Shaping a helical minibinder against a sulfate-transporting ATPase

A tryptophan, with its broad indole ring, was the most distinctive residue of the binding site on a bacterial sulfate-transporting ATPase. It sat in a helix beside other hydrophobic side chains, with loops and a strand completing the surface offered to a 64-residue minibinder. All structures here were computed, and every statement about binding is a prediction drawn from a modelled interface rather than a measurement.

Target sequence: MNSKVKVSNLQKKYNNNTVLKGISFDVDDGTIFALLGTNGAGKTTTLECMEGILKHSSDQIYINGKIGVQLQSSSLPEGIKAIEALKLFAMWNSTIVDIGLIDRLGLTGILKKQYKEMSTGQKRRLHLALAMTGDPDVIFLDEPTAGLDVEGRVALHEEIKRLKNHGKTIIIASHDMAEVESLCDKLAILKDGEIAFLGTVDELKSNVKNIYTIRLNLSSQIILDECLTCCYKGKIQDYYIFESNEVGDGLLELLTIIKNQNIDVYDIKIEHSSLEECFIDIARGNK

Starting binder sequence: SSNVEAIIKLLKYFGPQMRPDPMFLEKLAAFMALMLELAKDEEERRRLEEVFREAFEEVERDRR

Here is the predicted structure of the unmutated complex.
């Protein structure tokens, strides 16, 4: 197995504050890899070391190929026009401006706008176009959908999938587990400058607790015996709340009790523990 | 202050990637020309000229 990107015991300090405490991970060729974590966990610092923006030991990071970086908004002069930035990056990458990419990212109508005149979403789409200039092998995206509406997020996700389908390797910093679940093959969860989880999305899913919440809206008050397979959690806004690790058996037991007490069921809601809850527990909790 | 900081970040991004490029000095000069045109005033222009002078000097030392 050949890694496209290899990070080995990466450490980073600012004065007496250690931000990265020795993190290691590999990114396989042609995959989408996520750095997931809360703000302050070390995601941006990790990306900036890999991108060469921050100093690190030369033997801590290996990248096999040309990189493209979605730079932060403070990286472009306020007066630069979108077309000027695109031409500059094309020149630096020994290529020409890619009209197809400009059209797909919705930049055609703002080519003459100065950077300071752009909305946050327009700036993000410009920085993405700049990151893709020159046909890079590895693309770094830092919170790429932040500040985008639903339409913009969908468009970005489609372009990321298109890049993977053309053999590109993509590394995304995110705090959004739903985004990672929908886009990414593997992930690292960062907590306090350390890797708390490293693996595939499916491996993380195996950690999701098999607990269901059953909410019942009933015609009258239910009388409960102590020996239930469900755990009664209380009543909120006309719903009786139960938890069960065997939803079928739990629901059958509850409905049997309800029928024997001549109670009508007005509504049933069932929810399963989520992958987002698992991420939050790992990123903020003791696990 | 913001334009100078932006250009320093761009130089940090492009520098390592461009060192082996045979057209590196020409591309750096084109970058400088555009950025000096965008300078807000003469003070910013002079600060940018110094940033680029240091960048050119660093490249010349590395190529020896």

The starting binder met the target with its first two helices. Along the first, Asn3 and Ala6 lay against the target loop around Pro77, while Leu10, Tyr13 and Phe14 gathered at target Phe89. The tryptophan, target Trp92, touched binder Phe14 and Met18, as well as Lys27 and Phe31 from the second helix. Each round introduced one or two mutations into the best design so far, called the incumbent, and was judged against it.

Round 1 changed asparagine 3 to phenylalanine, and the variant was predicted to bind worse. Near the start of the first helix, Asn3 had rested on target Pro77 and made a hydrogen bond to the backbone of target Glu78. A phenyl ring cannot make that bond and needs more room, though the variant could not be placed reliably enough to check either explanation. The starting design remained the incumbent.

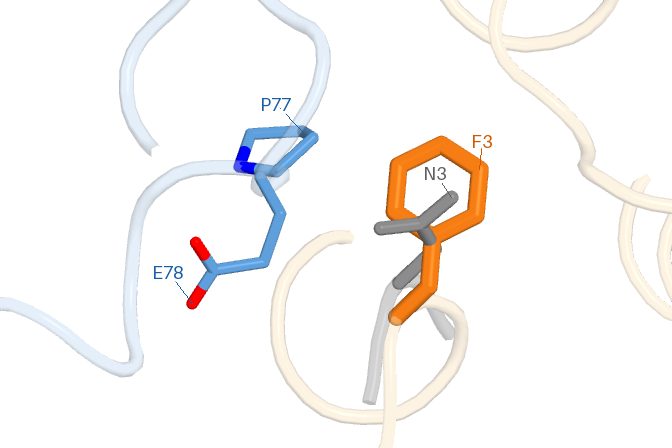
Asparagine 3 to phenylalanine, with the old side chain in gray, the new one in orange, and target Pro77 and Glu78 in blue. These views use one predicted model apiece and draw its polar contacts as dashes; the text goes by what most predictions agree on, which may be fewer bonds.

In round 2, predicted binding after the mutation of alanine 6 to asparagine remained comparable. Ala6 had touched target Ser75, Leu76 and Pro77, whereas Asn6 touched only Ser75. Binder Ile7 picked up Pro77, but Lys9 lost its hydrogen bond to target Ser74 and Tyr13 parted from target Leu71. The contacts shifted without evident benefit, and alanine stayed.

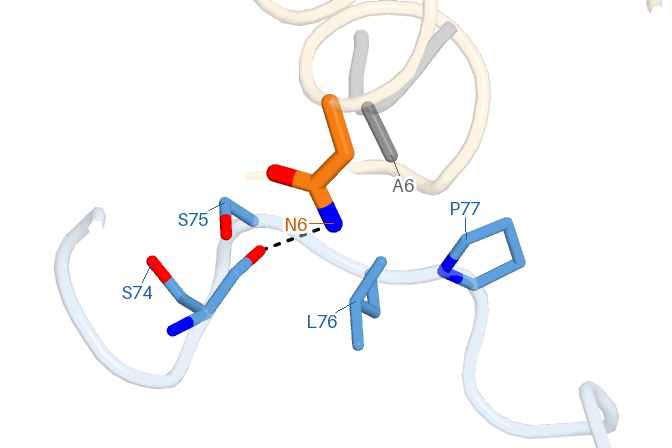
Alanine 6 to asparagine, beside target Ser74, Ser75, Leu76 and Pro77.

Round 3 combined leucine 10 to glutamate with phenylalanine 31 to tryptophan, and the pair severely hurt predicted binding. Leu10 had lain against target Ser75 and Phe89, and Phe31 against target Leu88 and Trp92. No dependable binding arrangement emerged for the variant. Burying a carboxylate beside a phenyl ring was a plausible cost, as was the added bulk at position 31, but this round could not separate them. Both mutations were dropped.

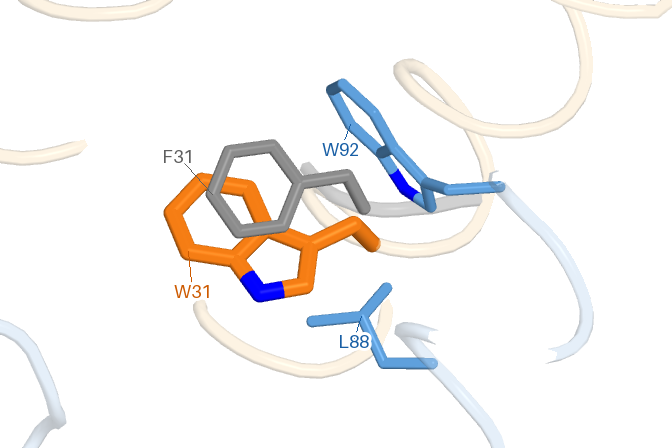
Phenylalanine 31 to tryptophan, with the variant laid onto the earlier design's pose near target Leu88 and Trp92.

Round 4, proline 16 to arginine, brought a large predicted gain in affinity. Pro16, late in the first helix, had made no lasting contact with the target. Arg16 reached target Gly52 and Ile53 and formed a hydrogen bond to the Gly52 backbone, although binder Phe31 lost touch with Trp92. The long side chain probably helped by engaging this loop, and removing proline, which lacks a backbone amide hydrogen, may also have steadied the helix. The variant became the incumbent.

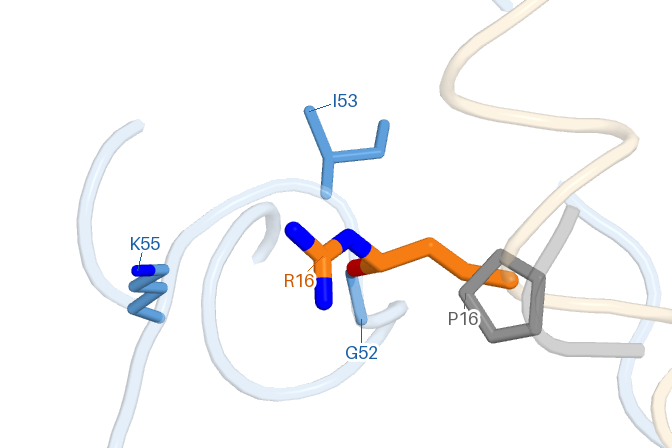
Proline 16 to arginine, with target Gly52, Ile53 and Lys55.

Round 5 changed phenylalanine 14 to isoleucine, giving a variant expected to bind far worse. In the incumbent, Phe14 spanned target Leu88, Phe89 and Trp92. Ile14 kept only Trp92, and binder Phe24 lost its own contact with that ring. Hydrophobic character alone seemed insufficient, since the shorter, branched side chain could not cover the same surface. Phenylalanine was retained.

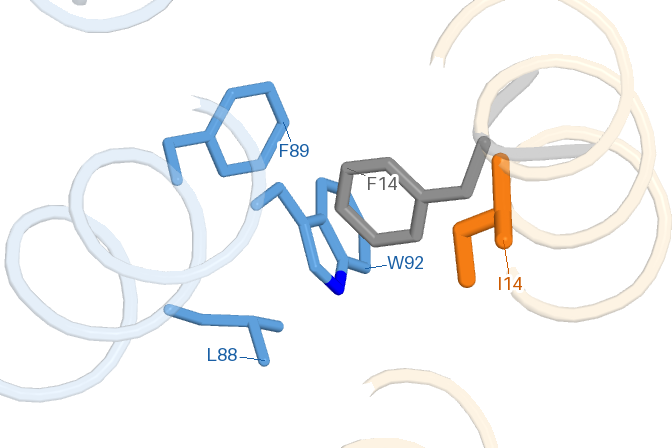
Phenylalanine 14 to isoleucine, with target Leu88, Phe89 and Trp92.

In round 6, after leucine 10 to phenylalanine and leucine 28 to methionine, modelled binding deteriorated sharply. Leu10 had contacted target Phe89, while Leu28, in the second helix, had only grazed target Trp92. The variant's position on the target was uncertain. Together with round 3, this suggested that position 10 suited a moderately sized nonpolar residue, although a second mutation clouded each comparison. Both leucines stayed.

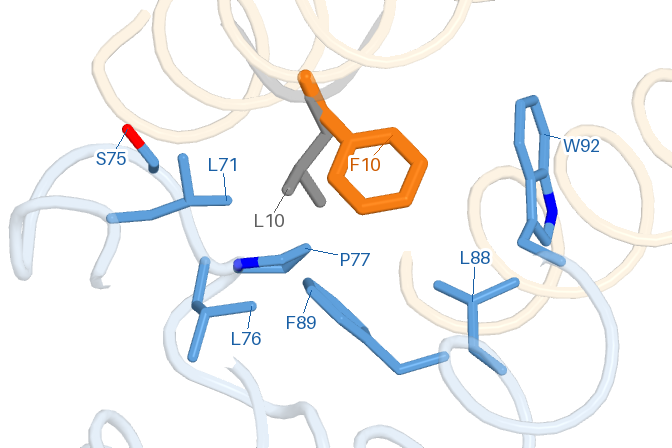
Leucine 10 to phenylalanine, among target residues including Leu71, Ser75, Leu88, Phe89 and Trp92.

Round 7 paired alanine 6 to tyrosine with leucine 48 to tyrosine, and the change helped predicted binding. Tyr6 kept alanine's contacts with target Ser75 and Leu76 and extended to Leu71 and Ser74. In the third helix, Tyr48 just brushed target Pro77, where leucine had made no regular contact. Binder Lys9 now lay against target Ile53 and Glu48, forming a salt bridge with the latter. In exchange, binder Asn3 let go of Pro77 and Glu78, and Lys27 lost its hydrogen bond to the Trp92 backbone. Neither tyrosine could be credited alone, and both entered the new incumbent.

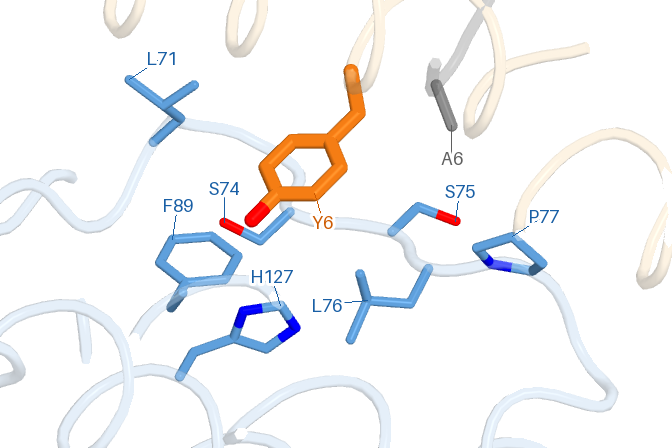
Alanine 6 to tyrosine, among target residues including Leu71, Ser74, Ser75, Leu76 and His127.

Round 8, methionine 18 to glutamate, brought a large predicted loss of affinity. Met18 had leaned on target Trp92 from the end of the first helix, and the variant yielded no trustworthy model of the complex. Methionine can fit closely against an indole ring, whereas glutamate would probably have to shed water there with little compensation. The mutation was discarded.

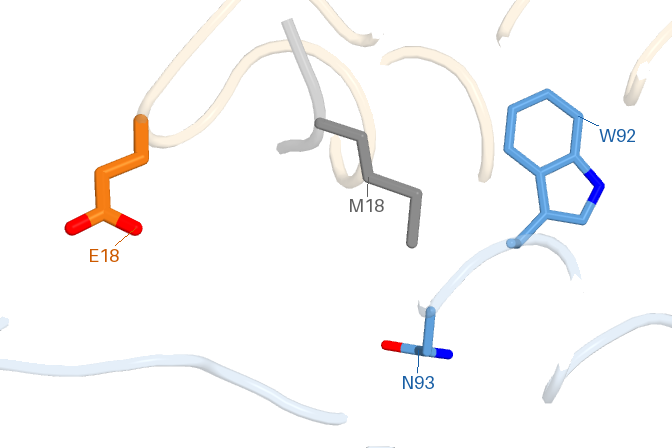
Methionine 18 to glutamate, with the variant laid onto the earlier design's pose near target Trp92 and Asn93.

Round 9 changed phenylalanine 31 to alanine, and this variant was computed to bind far worse. Phe31 had covered target Leu88 and Trp92, and without it the binder had no well-defined placement. A lone methyl group presumably left a gap in the hydrophobic center of the interface. The incumbent stood.

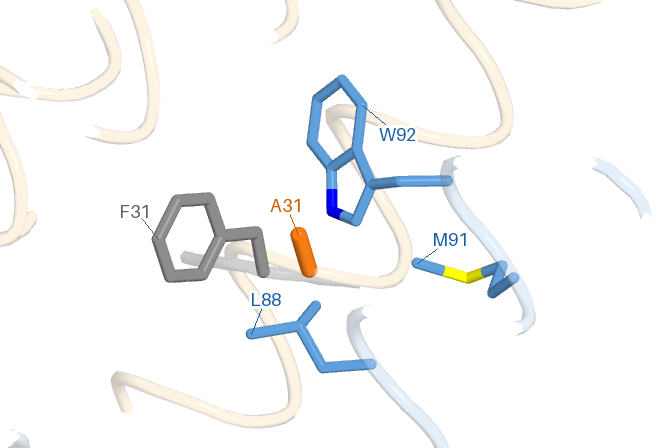
Phenylalanine 31 to alanine, with target Leu88, Met91 and Trp92.

In round 10, expected binding after lysine 12 to arginine stayed about the same. Both side chains reached from the first helix to target Ile53. Each offers a nonpolar stem and a positive tip, which apparently made them interchangeable here. Lysine was kept.

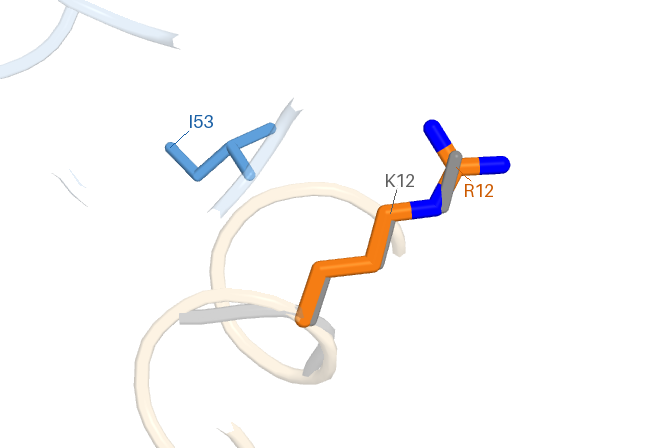
Lysine 12 to arginine, beside target Ile53.

In round 11, changing tyrosine 6 to leucine greatly hurt predicted binding. Leu6 held target Ser75 and Leu76 but fell short of Leu71 and Ser74. Binder Lys9 lost its packing against target Glu48 and Ile53, and Tyr13 lost a hydrogen bond to the backbone of target Ile67, while binder Leu34 gained contact with target Glu84. Because Tyr48 was unchanged, this comparison isolated the value of Tyr6 over leucine. The ring's reach probably both filled its own site and supported its neighbors, and it was retained.

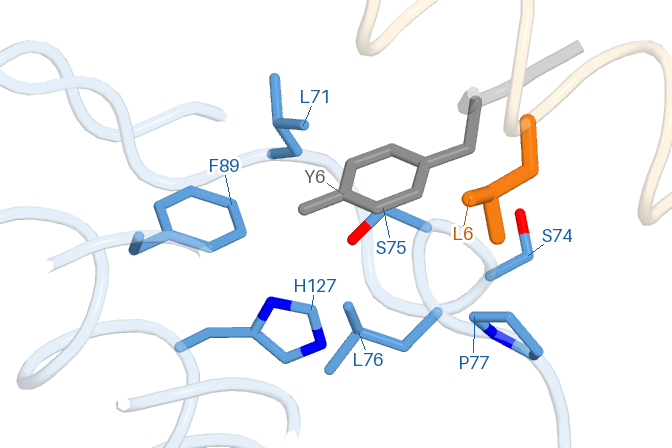
Tyrosine 6 to leucine, among target residues including Leu71, Ser74, Ser75 and Leu76.

Round 12, phenylalanine 31 to tryptophan on its own, brought a predicted loss of affinity. Trp31 contacted target Leu88 and Trp92 just as phenylalanine had, and binder Leu28 even gained contact with Trp92. The contacts therefore did not explain the result, although the larger rigid ring may have fitted awkwardly. The incumbent was unchanged.

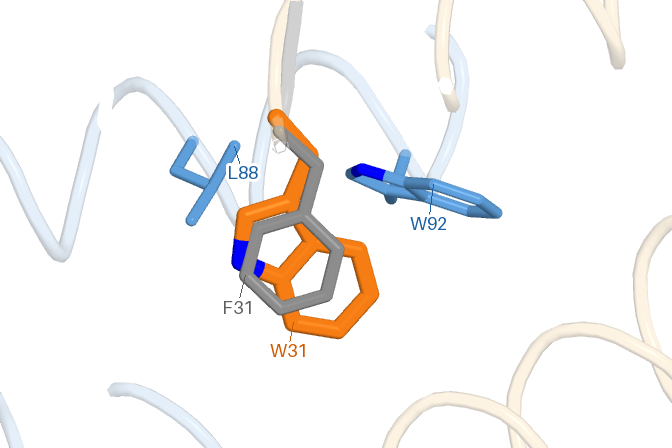
Phenylalanine 31 to tryptophan, beside target Leu88 and Trp92.

Round 13 changed methionine 35 to valine, and the variant was predicted to bind far worse. Met35 had stretched from the second helix to target Pro77, whereas Val35 made no persistent contact with the target. Valine was probably too short, and its branching next to the backbone is also less favorable in a helix. Methionine stayed.

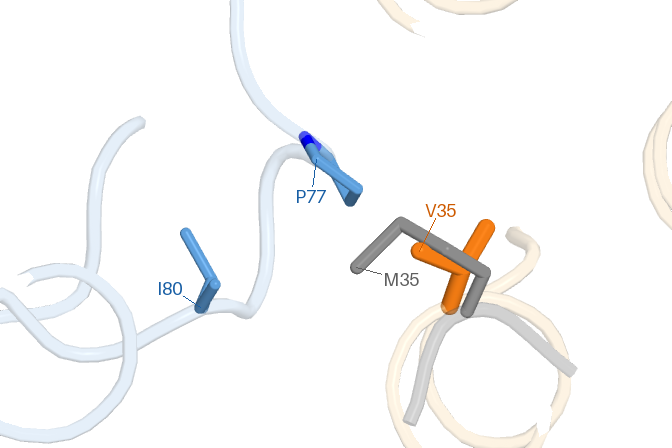
Methionine 35 to valine, with target Pro77 and Ile80.

In round 14, computed binding after lysine 9 to methionine deteriorated greatly. Lys9 had lain along target Ile53 and formed the salt bridge with target Glu48. The variant could not be positioned with confidence. Methionine preserves much of lysine's length but none of its charge, so loss of the ion pair was the likely cause. The mutation was not kept.

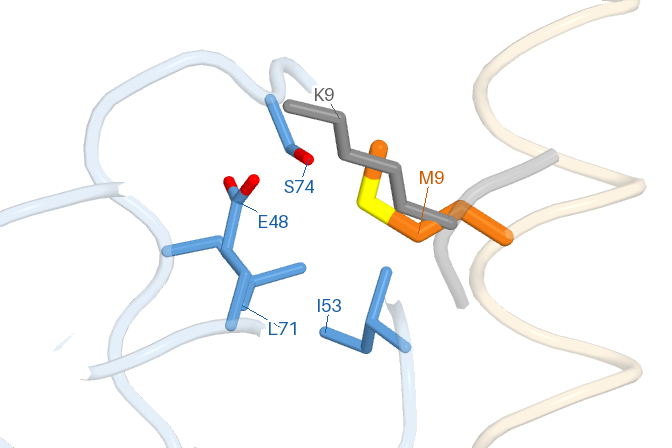
Lysine 9 to methionine, with target Glu48, Ile53, Leu71 and Ser74.

In round 15, changing phenylalanine 31 to methionine helped predicted binding. Met31 touched the same target residues, Leu88 and Trp92, and binder Asn3 regained target Pro77. Given the results with alanine and tryptophan, the position seemed to need enough bulk to fill the space, with a flexible chain settling more easily than a rigid ring. This variant became the incumbent.

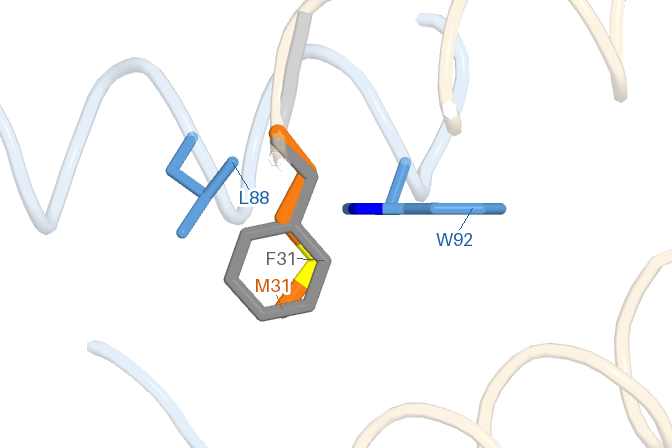
Phenylalanine 31 to methionine, beside target Leu88 and Trp92.

Round 16, proline 20 to aspartate, brought a predicted gain in affinity. Neither residue, in the loop between the first two helices, made sustained contact with the target. Elsewhere, binder Met18 gained contact with target Asn93, and Leu38 lost target Pro77. These shifts offered no clear explanation, though the altered loop may have adjusted how the helices sat. The mutation was kept.

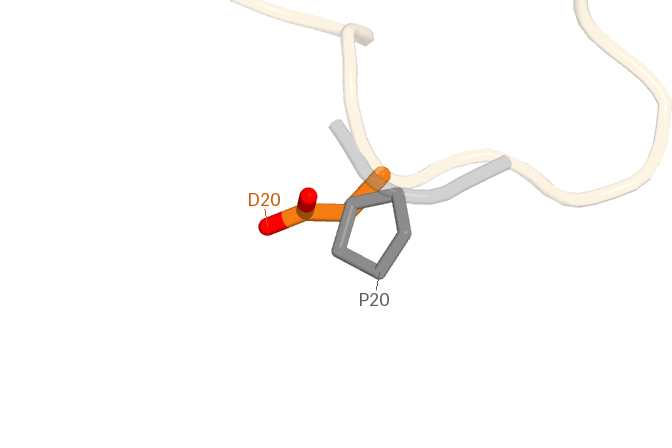
Proline 20 to aspartate, with no target residue close enough to be drawn.

This incumbent was the best design overall and was predicted to bind far better than the start. It carried alanine 6 to tyrosine, proline 16 to arginine, proline 20 to aspartate, phenylalanine 31 to methionine and leucine 48 to tyrosine.

Final binder sequence: SSNVEYIIKLLKYFGRQMRDDPMFLEKLAAMMALMLELAKDEEERRRYEEVFREAFEEVERDRR

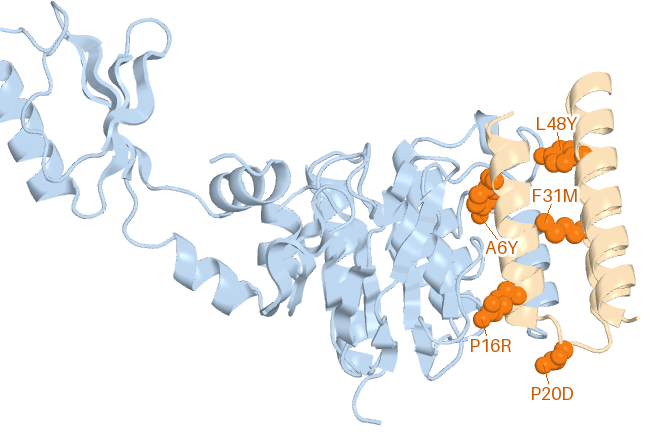
The whole final complex, with the target in pale blue, the binder in pale orange and the side chains that differ from the start as orange spheres.

For this target, the predictions favored a closely fitted hydrophobic cover over Leu88, Phe89 and Trp92. On the binder, that meant an aromatic ring at position 14, flexible methionines at 18 and 31, and probably leucine at 10. Around this center they favored side chains with reach: tyrosine at 6 for target Leu71 through Leu76, methionine at 35 for target Pro77, a positive charge at 9 for target Glu48, and arginine at 16 for the target's Gly52 loop. Binder position 12 accepted either lysine or arginine, and aspartate was preferred to proline at 20.

The predictions disfavored a negative charge against the hydrophobic patch, loss of the positive charge at 9, shorter side chains at 6, 14 or 35, and phenylalanine in place of the small polar residue at 3. At position 31, facing the target's tryptophan, they penalized both too little bulk and too much, and favored a nonpolar side chain able to adapt to the surface.